The starting design is an 83-residue minibinder set against a Tyr recombinase domain-containing protein from Pseudomonadota.

Target sequence: MTHYLDEELWQEVNLTIDQLPKQTRREREHYFRARWLFCLLSVCELRISEVVRNQMGKFFCRRDPNGEERWWLEVVGSDDTARIVPATNALMVELAGYRRVLGLEPFPVPNEATPLLLPICGKHRSMTRGAMYLLVKDIFQKTADRVRLREPQHEAKAARILQASAHWLRPTA

Starting binder sequence: MSEEDAEALDALPEREFDAILDLPSAADQIRYYSEQFERHEDSRHVQAALVILLKHRAQGAPPEDVPALREYYERLRAVLEAR

Computed backbone of the complex, before any changes:
């Protein structure tokens, strides 16, 4: 059994995020935050608690033996051990987009204390575990609702979206 | 999405939050929720967080698990409301 949404369901989730309102500053901040969070969870396979524990300054750039610069994220887990995970170019594009709406430079500096995710209009404190969990569930619920409205006979597909969200919140189990 | 639910969920300590999210079967979830609900009998806020998390877990559970998780959710909610 796969630990991730299959490609069809992932496309439905991305459509939901793309359709979030963007008229106000608060809406644009939420839109970029949702894009960032889903990319972060899928690429780096973090637990929600690990997102809360870590900061944007944990991103760093290293030159590999070929001279190419690559981005990485140091993740400190609940047991205070660290692991290094690769950060794709797509992830760094999403980070830069989120940072821009926050009024920050595109790339973090080493040891910058900025939380990985912030509350809307927040500056210094992280989103909480509860807030992040419910953000993810809200996106999955909106996705299921959109599928039901578009194709009312597809209740099984909507149920699969909701079922996959539980697996997605635990990327390795 | 309820801002009240988000605040309530934060009453659940990080270790318990992570452990509950890692449990794949309904039986394991029910066992763990029962243990934590009793362990935190002197903290209504933690018990409320467990009930809220169970509600949302039941919504995303495999269809075969939803009836058991929903029945268990209703039982814990009734116990919490009686206190």
């Amino acid at each position: 059994m796969t630990h991730y949404l299959d490609e069809e369901l992932w496309q439905e989730v991305n459509l939901t995020i793309d359709q979030l309102p963007k008229q106000t500053r608060r809406e644009r901040e939420h839109y970029f935050r949702a894009r960032w969070l889903f990319c972060l969870l899928s690429v780096c396979e973090l637990r929600i608690s690990e997102v809360v524990r870590n900061q944007m300054g944990k991103f760093f750039c290293r030159r590999d033996p070929n001279g190419e610069e690559r981005w990485w994220l140091e993740v400190v887990g609940s047991d205070d051990t660290a692991r290094i995970v690769p950060a794709t170019n797509a992830l760094m594009v999403e980070l830069a987009g989120y940072r821009r709406v926050l009024g920050l430079e595109p790339f973090p500096v080493p040891n910058e204390a900025t939380p990985l995710l912030l509350p809307i209009c927040g500056k210094h404190r992280s989103m909480t575990r509860g807030a992040m969990y419910l953000l993810v569930k809200d996106i999955f619920q909106k996705t299921a609702d959109r599928v039901r409205l578009r194709e009312p006979q597809h209740e099984a597909k909507a149920a699969r979206i909701l079922q996959a969200s539980a697996h997605w919140l635990r990327p390795t189990a | 999405m309820s801002e009240e639910d988000a605040e309530a969920l934060d009453a659940l300590p990080e270790r318990e939050f992570d452990a509950i999210l890692d449990l794949p079967s309904a039986a394991d979830q029910i066992r763990y929720y029962s243990e934590q609900f009793e362990r935190h009998e002197d903290s209504r806020h933690v018990q409320a967080a467990l009930v809220i998390l169970l509600k949302h877990r039941a919504q995303g559970a495999p269809p075969e698990d939803v009836p058991a998780l929903r029945e268990y959710y209703e039982r814990l909610r009734a116990v919490l409301e009686a206190r």

The binder's first, second and fourth helices gather around the target helix bearing G130, Y133 and L134, while its second also reaches the target's R47, S49 and R53. All structures and outcomes here come from a computational model: they are plausible predictions, untested by experiment.

What happens with L12→G, in a binder loop whose backbone hydrogen-bonds to the target's R129?

Result: The variant is a far poorer predicted binder than the start, and the model cannot place it reliably. Glycine may leave the loop too flexible.

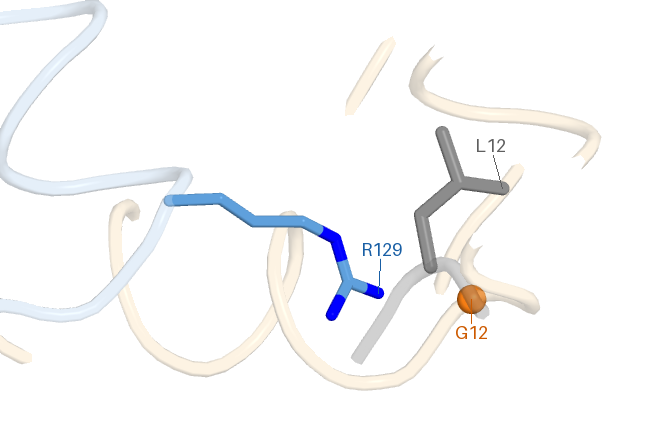
L12→G beside target R129, with the old side chain gray, the new one orange and target residues blue. Only one of the repeated predictions is pictured each time, with dashes for its possible hydrogen bonds; only those that persist from model to model count as bonds in the text.

In the binder's fourth helix, L53 rests against target Y133. How does L53→M fare?

Result: This is a better predicted binder and becomes the current lead. M53 still meets Y133, which now also packs against binder L9 and hydrogen-bonds to binder H56. Flexible methionine may let its neighbors settle around the ring.

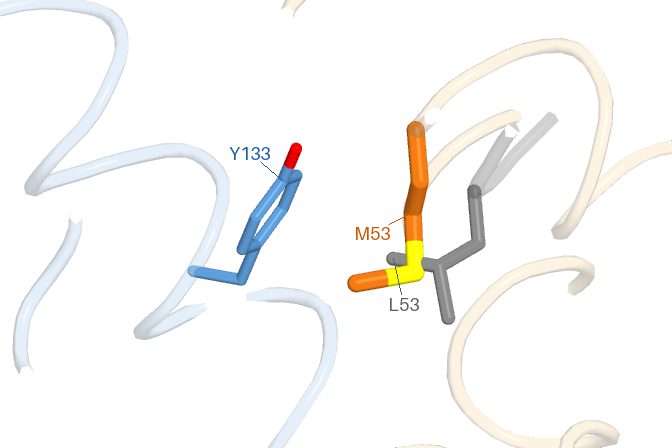
L53→M with target Y133.

Binder E7, in the first helix, has no lasting contact with the target. What does E7→R do?

Result: It gives a poorer predicted binder than the current lead. R7 makes no lasting contact either, and binder H56 loses its hydrogen bond to Y133. The added positive charge may be unwelcome near an arginine-rich site.

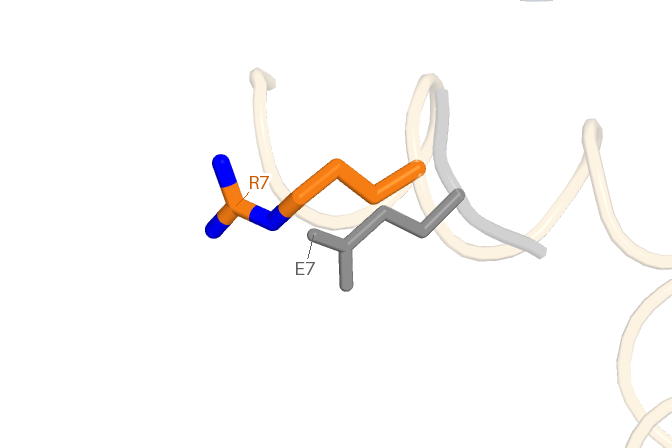
E7→R, with no target residue near enough to draw.

Binder L9, also in the first helix, lies against the target's G130, Y133 and L134. What follows from L9→Y?

Result: A much poorer predicted binder emerges, with no dependable pose. Tyrosine's rigid ring is probably too bulky here.

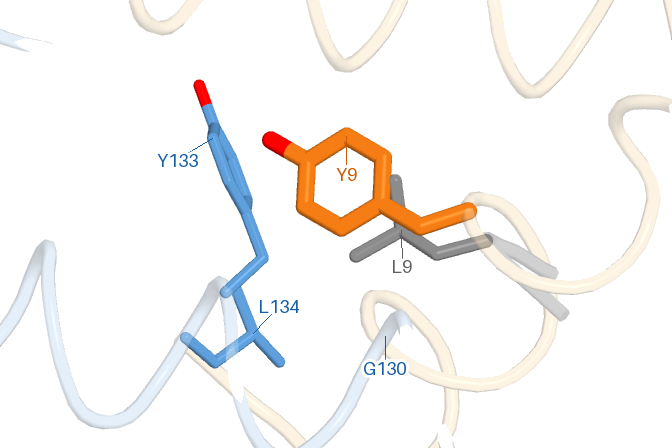
L9→Y with target G130, Y133 and L134.

G60, in the binder's fourth helix, only grazes target A159, L162 and Q163. What about G60→F?

Result: The variant is a poorer predicted binder. F60 packs against L162, but binder L9 lets go of G130 and L134, suggesting that the new side chain shifts the binder's seating.

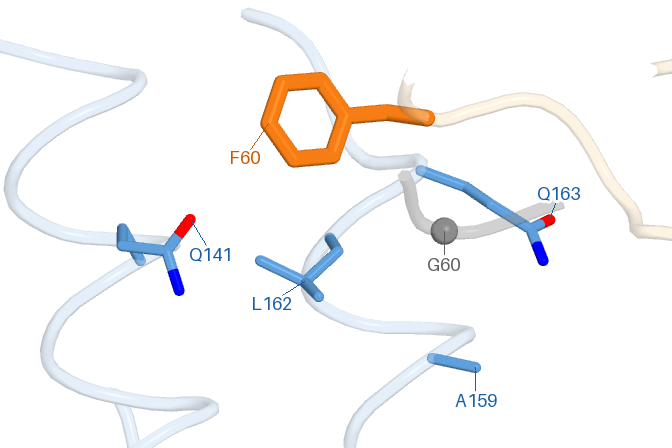
G60→F with target Q141, A159, L162 and Q163.

How does L9→F do against the same target patch of G130, Y133 and L134?

Result: It is a far poorer predicted binder. F9 keeps G130 and Y133 but misses L134, and binder H56 loses its hold on Y133 and K137. Phenylalanine lacks tyrosine's hydroxyl, so the ring itself seems to be the trouble.

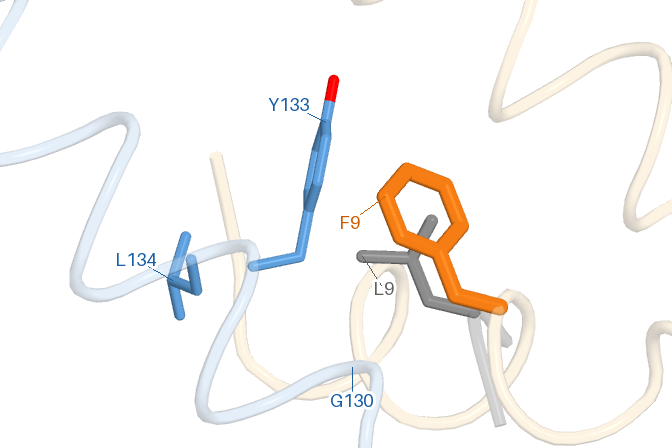
L9→F with target G130, Y133 and L134.

D18, in the binder's second helix, hydrogen-bonds to target S49. What comes of removing its charge with D18→N?

Result: We get a better predicted binder, and the current lead now carries M53 and N18. The bond to S49 survives, while binder L21 moves from target Y133 to L169. A neutral amide may suit a position flanked by the binder's acidic E14 and D22.

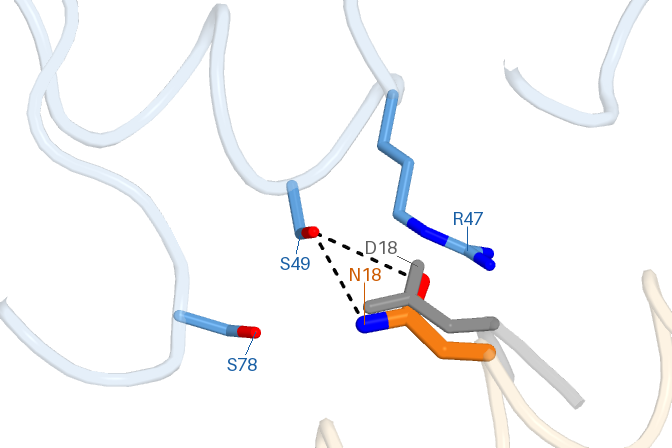
D18→N with target R47, S49 and S78.

One turn along, binder D22 forms a salt bridge with target R47. What is the effect of D22→E?

Result: The longer acid makes a poorer predicted binder. The salt bridge remains, so the contacts leave the loss unexplained.

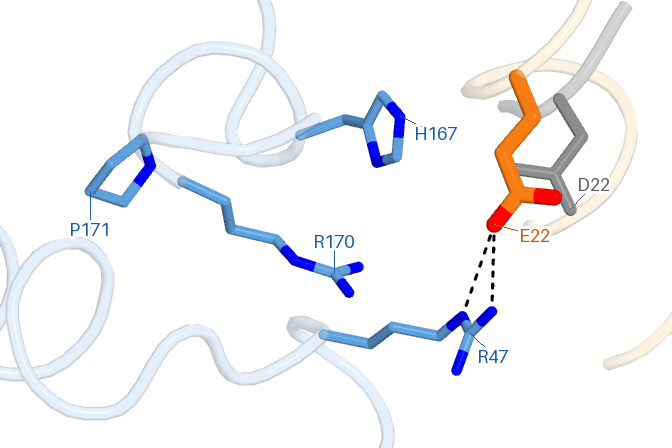
D22→E with target R47, H167, R170 and P171.

A6, in the binder's first helix, sits against target A131. Where does A6→G take us?

Result: It takes us to a poorer predicted binder. G6 only brushes T128, G130, A131 and L134, and binder H56 loses its hydrogen bond to Y133. Alanine's methyl group probably supplies useful packing and steadies the helix.

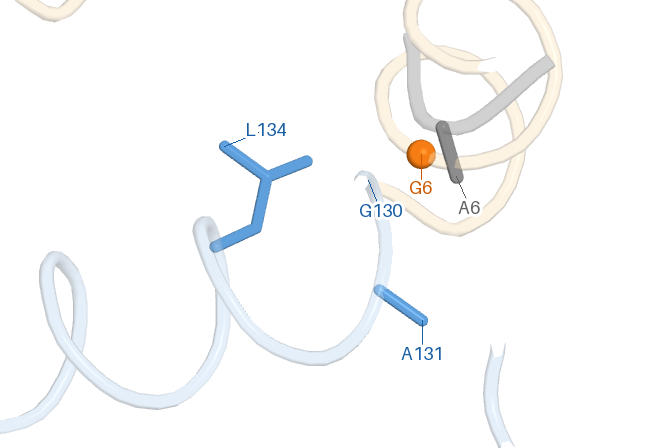
A6→G with target G130, A131 and L134.

Back in the binder loop that hydrogen-bonds to target R129, how does L12→F compare?

Result: This variant is a much poorer predicted binder, although the backbone bond persists. Binder L21 loses target L169, but that hardly explains so large a drop. The side chain may matter for the loop's own shape.

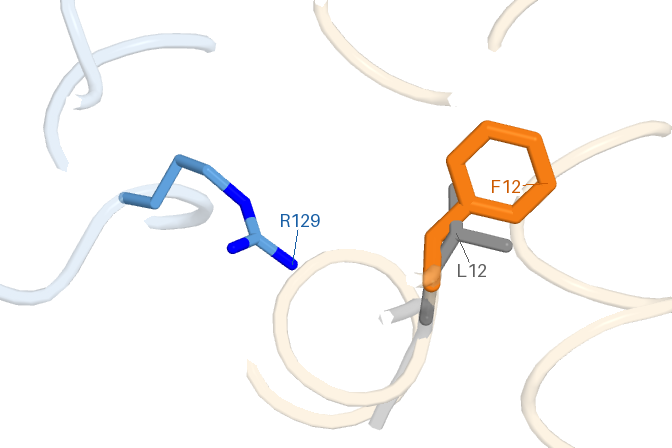
L12→F with target R129.

What does L9→W do where the binder's leucine meets target G130, Y133 and L134?

Result: Tryptophan yields a far poorer predicted binder. W9 reaches only Y133, and binder F17 loses its contact with that residue. All the aromatics tried here appear to fit less well than leucine.

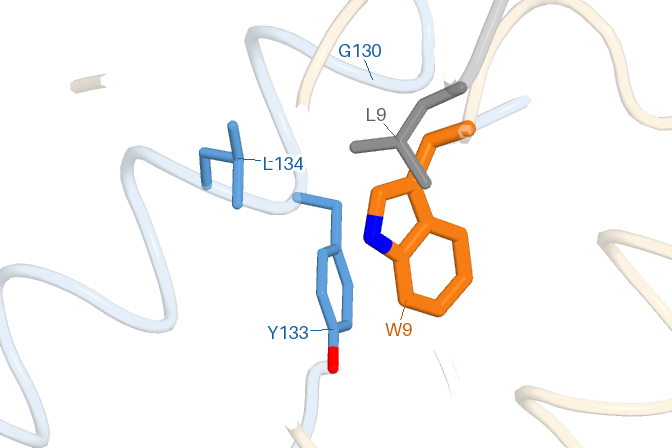
L9→W with target G130, Y133 and L134.

Binder P24 lies in a loop, with no persistent target contact. How does P24→T turn out?

Result: The variant is a better predicted binder, so T24 joins M53 and N18 in the current lead. It merely skims target R170, which explains little. Replacing proline may let the loop relax.

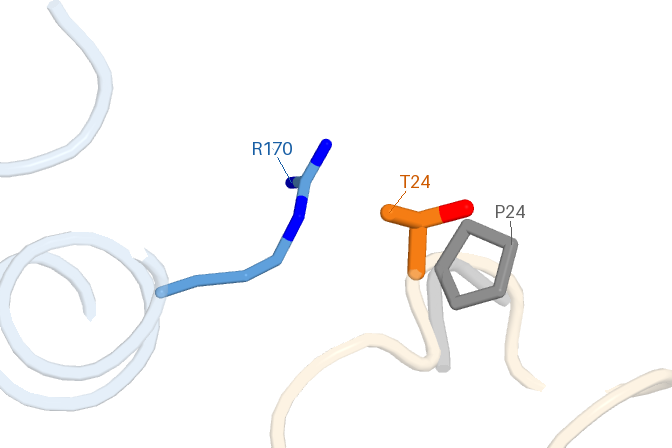
P24→T with target R170.

E14, in the binder's second helix, packs against target S49 and forms a salt bridge with R53. What happens with E14→M?

Result: A far poorer predicted binder comes out, and it adopts a different pose, with M14 against target E69. Methionine cannot form the salt bridge, which probably helps fix the binder's position.

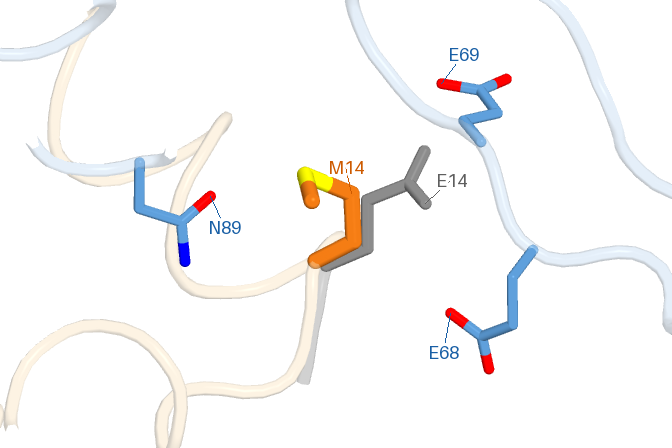
E14→M with the two binders superimposed, showing target E68, E69 and N89.

Binder G60 now lightly touches target L162 and Q163. What about the small step G60→A?

Result: It is a poorer predicted binder. A60 grazes K137, L162, Q163 and S165, while binder H56 loses its bond to Y133 and its packing on K137. Taken with phenylalanine, this suggests little room for a side chain.

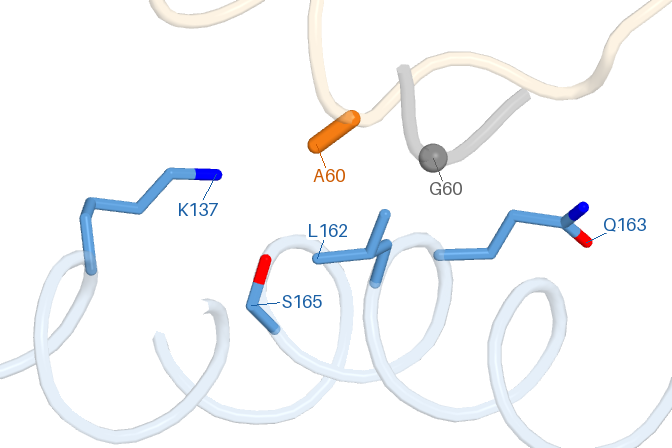
G60→A with target K137, L162, Q163 and S165.

And how does L12→T fare, where the binder's backbone bonds to target R129?

Result: Threonine gives a much poorer predicted binder, with no trustworthy pose. Since glycine and phenylalanine also fare badly, the loop seems to depend on leucine's particular size and shape.

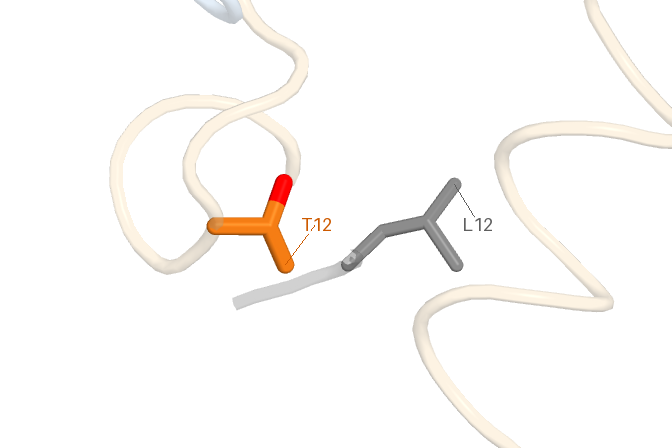
L12→T overlaid on the current lead, with no target residue near enough to draw.

The best design overall combines L53→M, D18→N and P24→T. It is a far better predicted binder than the start, and its interface is modelled with confidence.

Final binder sequence: MSEEDAEALDALPEREFNAILDLTSAADQIRYYSEQFERHEDSRHVQAALVIMLKHRAQGAPPEDVPALREYYERLRAVLEAR

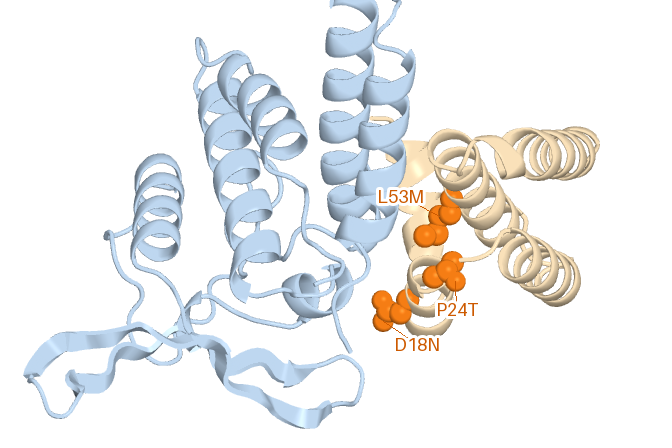
The final complex, with the target pale blue, the binder pale orange and the replaced side chains as orange spheres.

What, then, does this target want? The predictions favor closely fitted nonpolar packing around its G130, A131, Y133 and L134: alanine at binder position 6, leucine at 9 and methionine at 53. Binder F17 and H56 also hold Y133, D10 hydrogen-bonds to T128 and the nearby backbone, and L21 meets L169, though none of these was varied.

On the polar side, the predictions favor glutamate at binder position 14 for target R53, asparagine at 18 for S49 and the short aspartate at 22 for R47. They also prefer leucine at 12, threonine at 24 and glycine at 60. They count against aromatics at 9, glycine at 6, arginine at 7, giving up the salt bridge at 14, and adding bulk at 60, even when that brings a new contact.